Engineer: The target is the Lin1244/Lin1753-like N-terminal domain-containing protein from Polaribacter sp. SA4-10, or one domain of it: MNRKIKRLIKNFSGNGFLIYSFILTEIYRDKGYFLEWDNDADFDIFEALNISENLVNEVVNYSCLIGLFNQELWEEKNIITTKNIQEFWAKVAKIVKRKNQAVISDFLVKT

The starting minibinder has 82 residues: MSEEEERKERKEELLEKIEAVKKRITRYVDELEERRERYVERAEAGDEEGEEMVELVDEQLKVMKELLEELEELAEELKEAD

The two are predicted to dock like this:
């Protein structure tokens, strides 16, 4: 288990890792290479997990402080992502560019 | 309600939330494994894109399966911490 994940669990118990796991899964499964935190995202996590926006913000803030999520994008744009997620989707985009490339180009992280 | 009953309820709620997240991840893992099978067939037919996509799907499967393992460990720790 990653030291950063252990620190997250220590500070927020199981809810911290639940929130992290939910967000990471939604980014990979549906959103692409980032999640913009808005009213729809807040509603989805509350409906799925019955977890308040305040607790989600606390967990995301702490995750940024310890380096699990990109802090600058979170603070400036309410965007949740990681370098690893963006690198993964950059690889996907290279494969797809031979056929369809438009959706990802605005948010690609340099590899 | 006593403090012990409240702690038991919070523990049960957390275990239910863990199961809900595991279910979401499991559905995605199933989708990924179906995609993997199709990419393997393409790769065996000589399609280079198929090989590249198998590797990318395997990266995602590794991430998702590690989350499932950690969520199960969390659930077991909660049950043992009575």
């Amino acid at each position: 288990m990653n030291r950063k994940i252990k620190r997250l669990i220590k500070n927020f118990s199981g809810n911290g890792f639940l929130i992290y796991s939910f967000i990471l899964t939604e980014i990979y499964r549906d959103k692409g290479y980032f999640l913009e935190w808005d009213n729809d995202a807040d509603f989805d996590i509350f409906e799925a997990l019955n977890i308040s926006e305040n607790l989600v913000n606390e967990v995301v803030n702490y995750s940024c402080l310890i380096g699990l999520f990109n802090q600058e994008l979170w603070e400036e744009k309410n965007i949740i992502t990681t370098k690893n997620i963006q690198e993964f989707w950059a690889k996907v985009a290279k494969i797809v560019k031979r056929k369809n490339q438009a959706v990802i180009s605005d948010f690609l992280v340099k590899t | 309600m006593s403090e012990e009953e409240e702690r038991k309820e919070r523990k049960e709620e957390l275990l239910e939330k863990i199961e809900a997240v595991k279910k979401r991840i499991t559905r995605y893992v199933d989708e990924l494994e179906e995609r993997r099978e199709r990419y393997v067939e393409r790769a065996e037919a000589g399609d280079e894109e198929g090989e590249e996509m198998v590797e990318l799907v395997d990266e995602q499967l590794k991430v998702m399966k590690e989350l499932l393992e950690e969520l199960e460990e969390l659930a077991e720790e909660l049950k043992e911490a009575d």

Where do they meet?

Analyst: Binder helix 1 lies along target L18, F22, R29 and L49, while helix 2 covers F17, F88 and I95. All structures and outcomes here are computed, not measured.

Engineer: How do L to V at position 14, E to Q at position 49 and L to F at position 71 look for binding?

Analyst: Poor; predicted binding deteriorates sharply. Originally, L14 touches target G14 and L18, E49 pairs with target K99, and L71 meets target F17. The candidate cannot be placed reliably, so the cause is unclear.

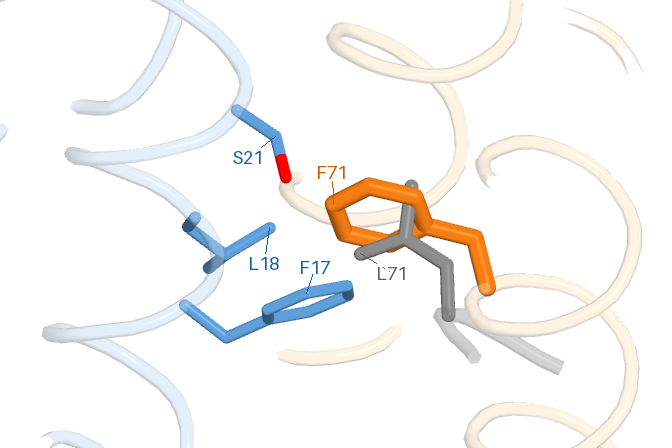
L to F at position 71, old side chain gray and new orange, with target F17, L18 and S21 in blue. Each close-up shows one of several predicted models, with close polar atoms joined by dashes; a bond that most other predictions lack is treated as absent in the text.

Engineer: Is the candidate with R to A at position 24 and Y to F at position 28 worse than the running best?

Analyst: Yes, it is predicted to be worse. Alanine gives up R24's contact with target F22 and salt bridge to E26. Phenylalanine still rests against target Y28 and R29 but, lacking a hydroxyl, loses the hydrogen bond to target Y28's backbone. Either loss could matter.

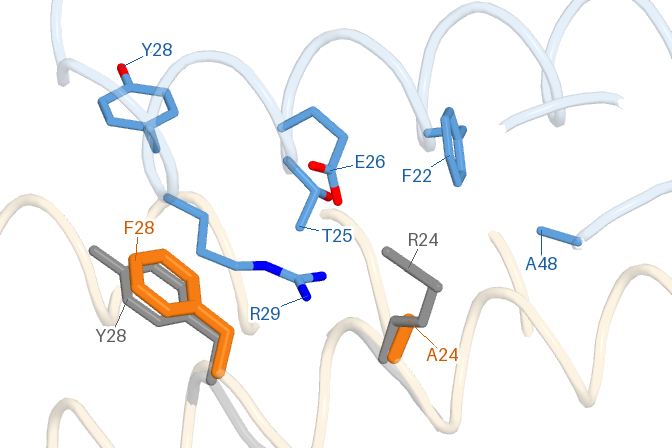
R to A at position 24 and Y to F at position 28, with target F22, E26, Y28 and R29.

Engineer: Characterise the effect of L to R at position 14, R to Q at position 24 and L to M at position 56.

Analyst: Very unfavourable: modelled binding suffers, leaving no dependable pose. L56 normally nestles among target F88, K91, V92 and I95. Disturbing that fit, placing charge near target L18 or removing R24's salt bridge might each contribute.

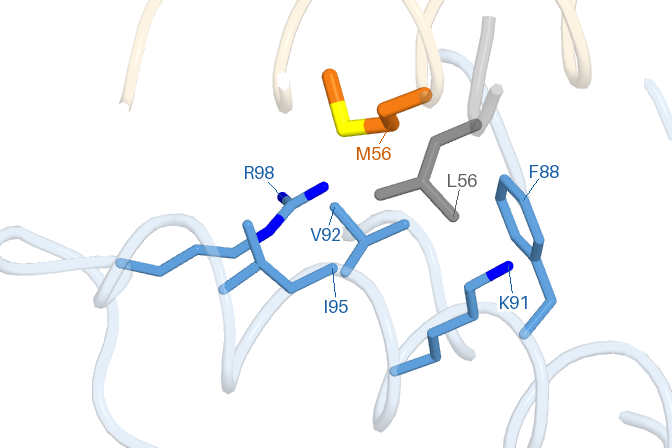
L to M at position 56, with target F88, K91, V92 and I95.

Engineer: Are L to K at position 14, K to L at position 17 and Q to F at position 60 harmful or helpful?

Analyst: Very harmful together, by prediction. Beforehand, K17 lies against target L18, L49 and I51, and Q60 against target Y28 and F88. The new arrangement is too uncertain to assign blame.

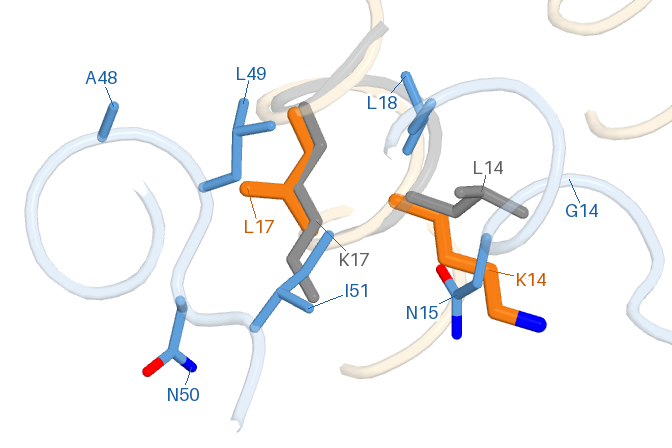
L to K at position 14 and K to L at position 17, with target G14, L18, L49 and I51.

Engineer: With K to E at position 17, R to K at position 24 and L to I at position 56, does the binder hold on differently?

Analyst: Yes, it is expected to lose hold badly. One interface charge reverses, and the side chains facing target E26 and F88 change shape. No trustworthy pose emerges to separate these effects.

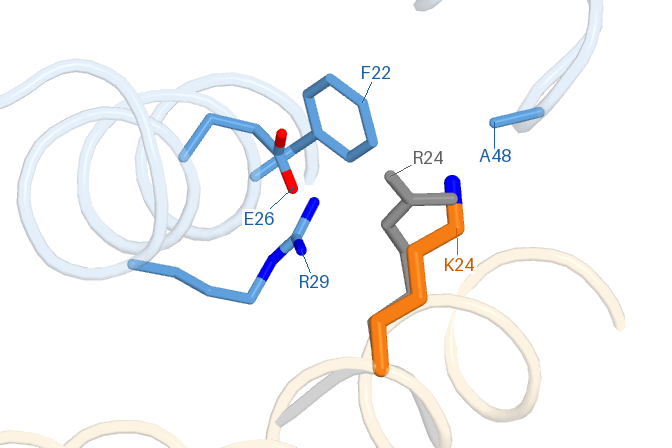
R to K at position 24, overlaid on the earlier pose, with target F22, E26 and R29.

Engineer: How does R to E at position 24 look?

Analyst: Poor; computed binding deteriorates. Glutamate pairs with target R29, whose positive charge sits close to the original arginine's. However, contacts with target F22 and E26 disappear, and binder L67 leaves target S21. Those losses seem to outweigh the new salt bridge.

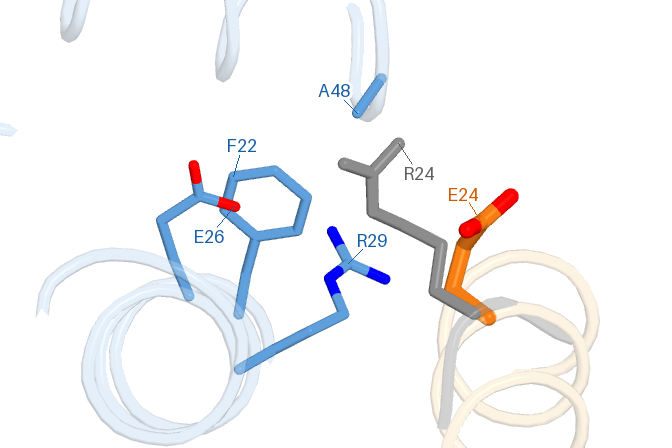
R to E at position 24, with target F22, E26 and R29.

Engineer: Is L to F at position 14 worse than the running best?

Analyst: No, their predictions are comparable. The ring keeps target G14 and L18 and reaches N15 without evident benefit. The starting design remains the running best.

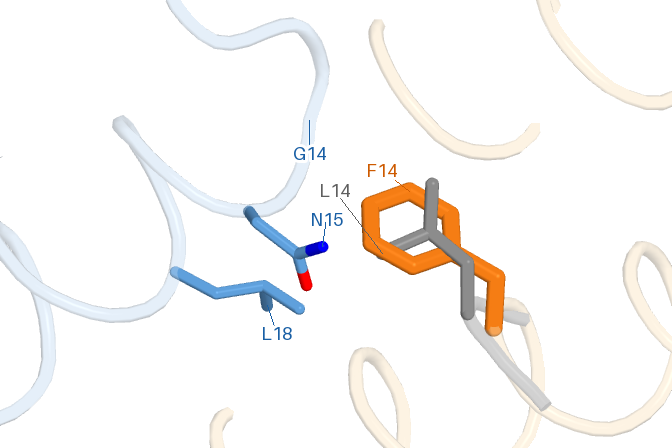
L to F at position 14, with target G14, N15 and L18.

Engineer: Characterise the effect of K to R at position 17.

Analyst: Favourable: predicted binding improves. Arginine still touches target L18 and I51, and adds hydrogen bonds to N15 and the backbone of L49 and N50. Its guanidinium group can bridge several acceptors, which probably explains the gain. R17 carries forward.

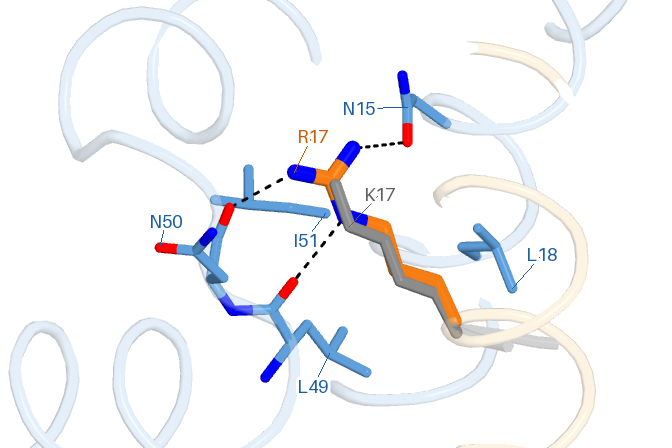
K to R at position 17, with target N15, L49, N50 and I51.

Engineer: Are E to S at position 13 and Y to R at position 28 harmful or helpful?

Analyst: Very harmful, the prediction suggests. E13 only grazes target N50, and serine has no lasting contact. R28 keeps the backbone hydrogen bond and touches target T25 and R29, but no longer packs against target Y28. Binder L56 and Q60 also lose target K91 and F88, respectively, suggesting a wider shift.

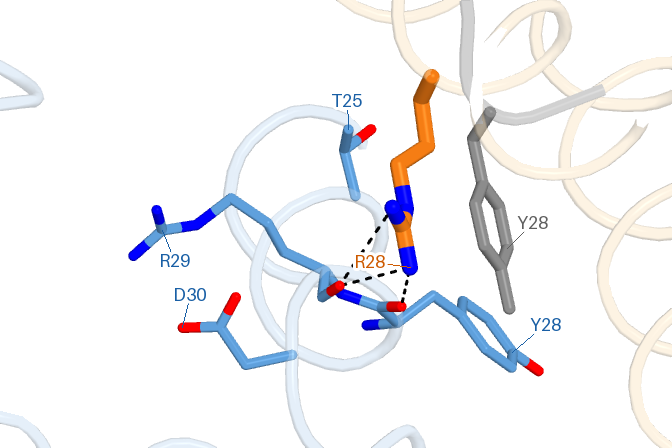
Y to R at position 28, with target T25, Y28 and R29.

Engineer: With L to V at position 14 and L to F at position 74, does the grip change?

Analyst: Yes, the modelled grip weakens greatly. Where leucine reaches target G14, N15 and L18, valine merely brushes L18. F74 keeps target G14, while binder L67 loses target L24. Valine may be too short, though the larger ring could also interfere.

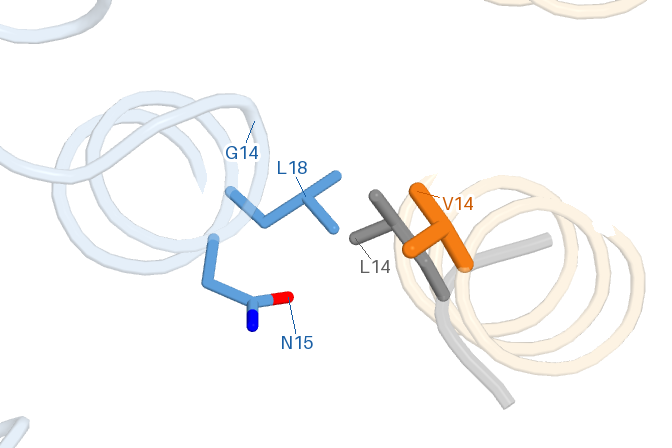
L to V at position 14, with target G14, N15 and L18.

Engineer: How do R to E at position 35 and L to V at position 71 look?

Analyst: Promising: predicted binding improves, and both are kept. Position 35 has no stable target contact either way, and valine still meets target F17. Binder M53 gains target V92 and V96, although some packing on target L18 and L24 goes. The helices may settle differently, but neither mutation is tested alone.

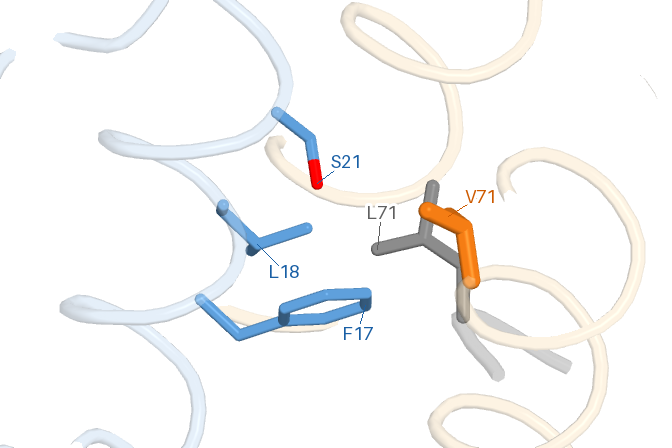
L to V at position 71, with target F17, L18 and S21.

Engineer: Is the candidate with Y to F at position 28, E to R at position 35 and E to K at position 41 worse than the running best?

Analyst: Yes, worse as modelled. Either ring touches target Y28 and R29, and positions 35 and 41 make no persistent contact, yet binder M53 loses target V92 and V96. Added positive charge might disfavour this lysine-rich target; the local contacts offer no explanation.

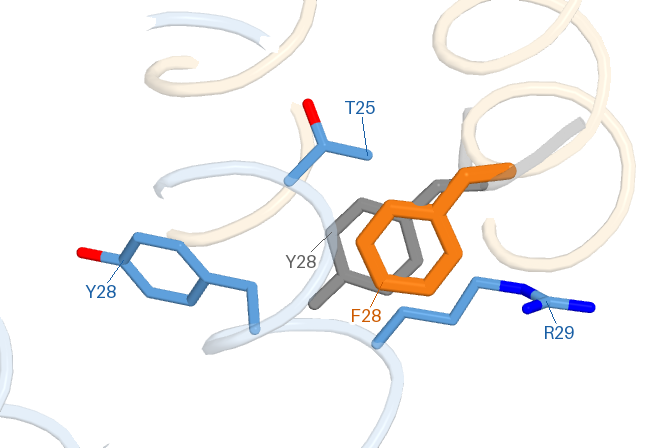
Y to F at position 28, with target T25, Y28 and R29.

Engineer: Characterise the effect of R to Y at position 24.

Analyst: Neutral: expected binding is essentially unaltered. Tyrosine lies across target F22, T25, E26 and R29 and hydrogen-bonds to E26, plausibly compensating for the lost salt bridge. R24 stays.

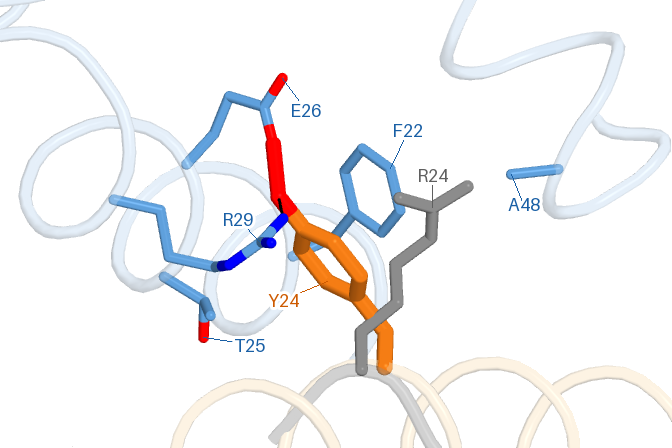
R to Y at position 24, with target F22, T25, E26 and R29.

Engineer: Is M to L at position 64 harmful or helpful?

Analyst: Very harmful, apparently, with no reliable pose predicted. Methionine fits against target T25 and Y28, where its flexible, unbranched chain may reach space that branched leucine cannot.

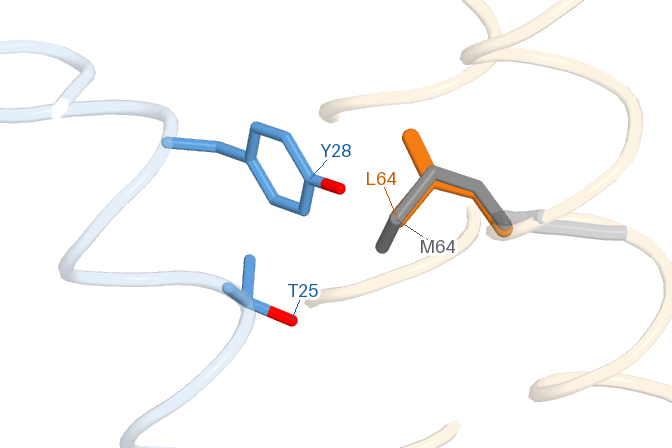
M to L at position 64, with target T25 and Y28.

Engineer: With A to V at position 20, Q to E at position 60 and E to S at position 70, does the binder hold on differently?

Analyst: Yes, it is predicted to hold better, so all three carry forward. Valine packs against target L49, which alanine scarcely reaches. E60 retains target Y28 and F88, and S70 keeps target F17 but drops M1. Binder E59 and V63 gain target F88 and Y28, respectively. Fuller packing may help, though no single mutation earns the credit.

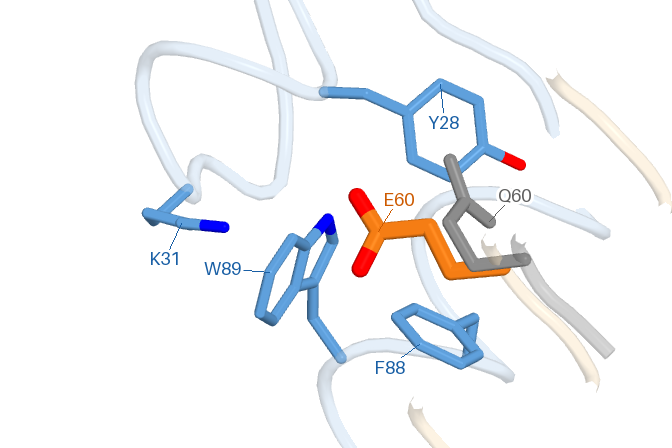
Q to E at position 60, with target Y28, K31 and F88.

Engineer: How do I to A at position 25 and E to L at position 52 look?

Analyst: Poor; computed binding deteriorates. Position 25 still skims target T25, and position 52 still meets target I95. Binder M53 loses target V96, but the contacts explain little else.

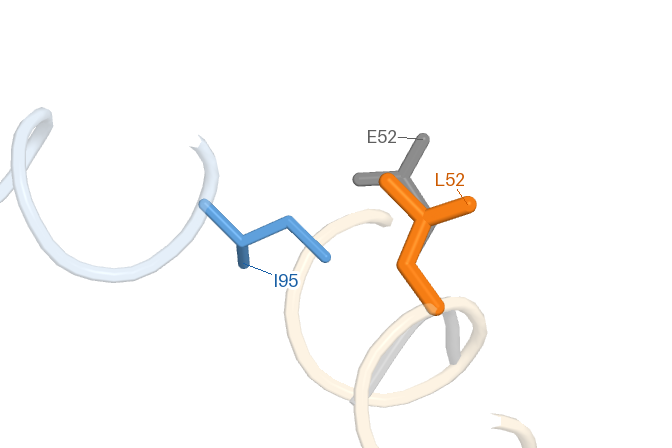
E to L at position 52, with target I95.

Engineer: Which design is best overall?

Analyst: The one carrying R17, V20, E35, E60, S70 and V71, predicted to bind far better than the start: MSEEEERKERKEELLERIEVVKKRITRYVDELEEERERYVERAEAGDEEGEEMVELVDEELKVMKELLESVEELAEELKEAD

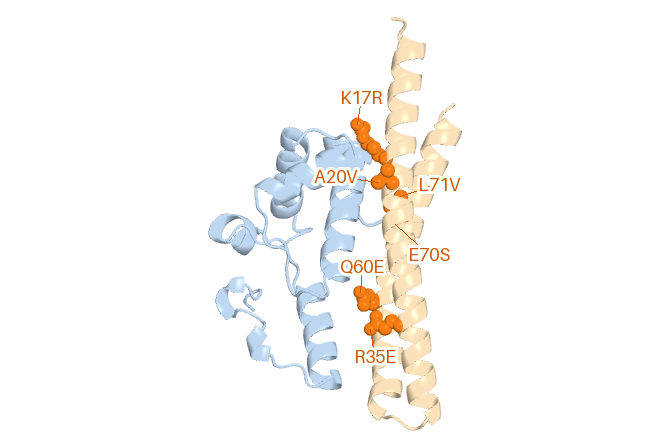
The final complex, target pale blue and binder pale orange, with changed side chains as orange spheres.

Engineer: What does this target want from a binder?

Analyst: On helix 1, the predictions favour arginine at 17, hydrogen-bonding to the target backbone at L49 and N50. Leucine or phenylalanine suits 14, arginine or tyrosine at 24 engages target F22 and E26, and tyrosine at 28 combines packing with hydrogen bonding.

On helix 2, they favour methionine at 64, with hydrophobic M53 and L56 covering the target's F88 to V96 stretch and L67 against target F17. E35 with V71, and V20 with E60 and S70, are supported only as groups; in the final model, E35 pairs with target K31.

They argue against glutamate at 24 and leucine at 64. Small or charged residues at 14 and replacements at 28 or 56 also look risky, although that evidence comes only from combined mutations.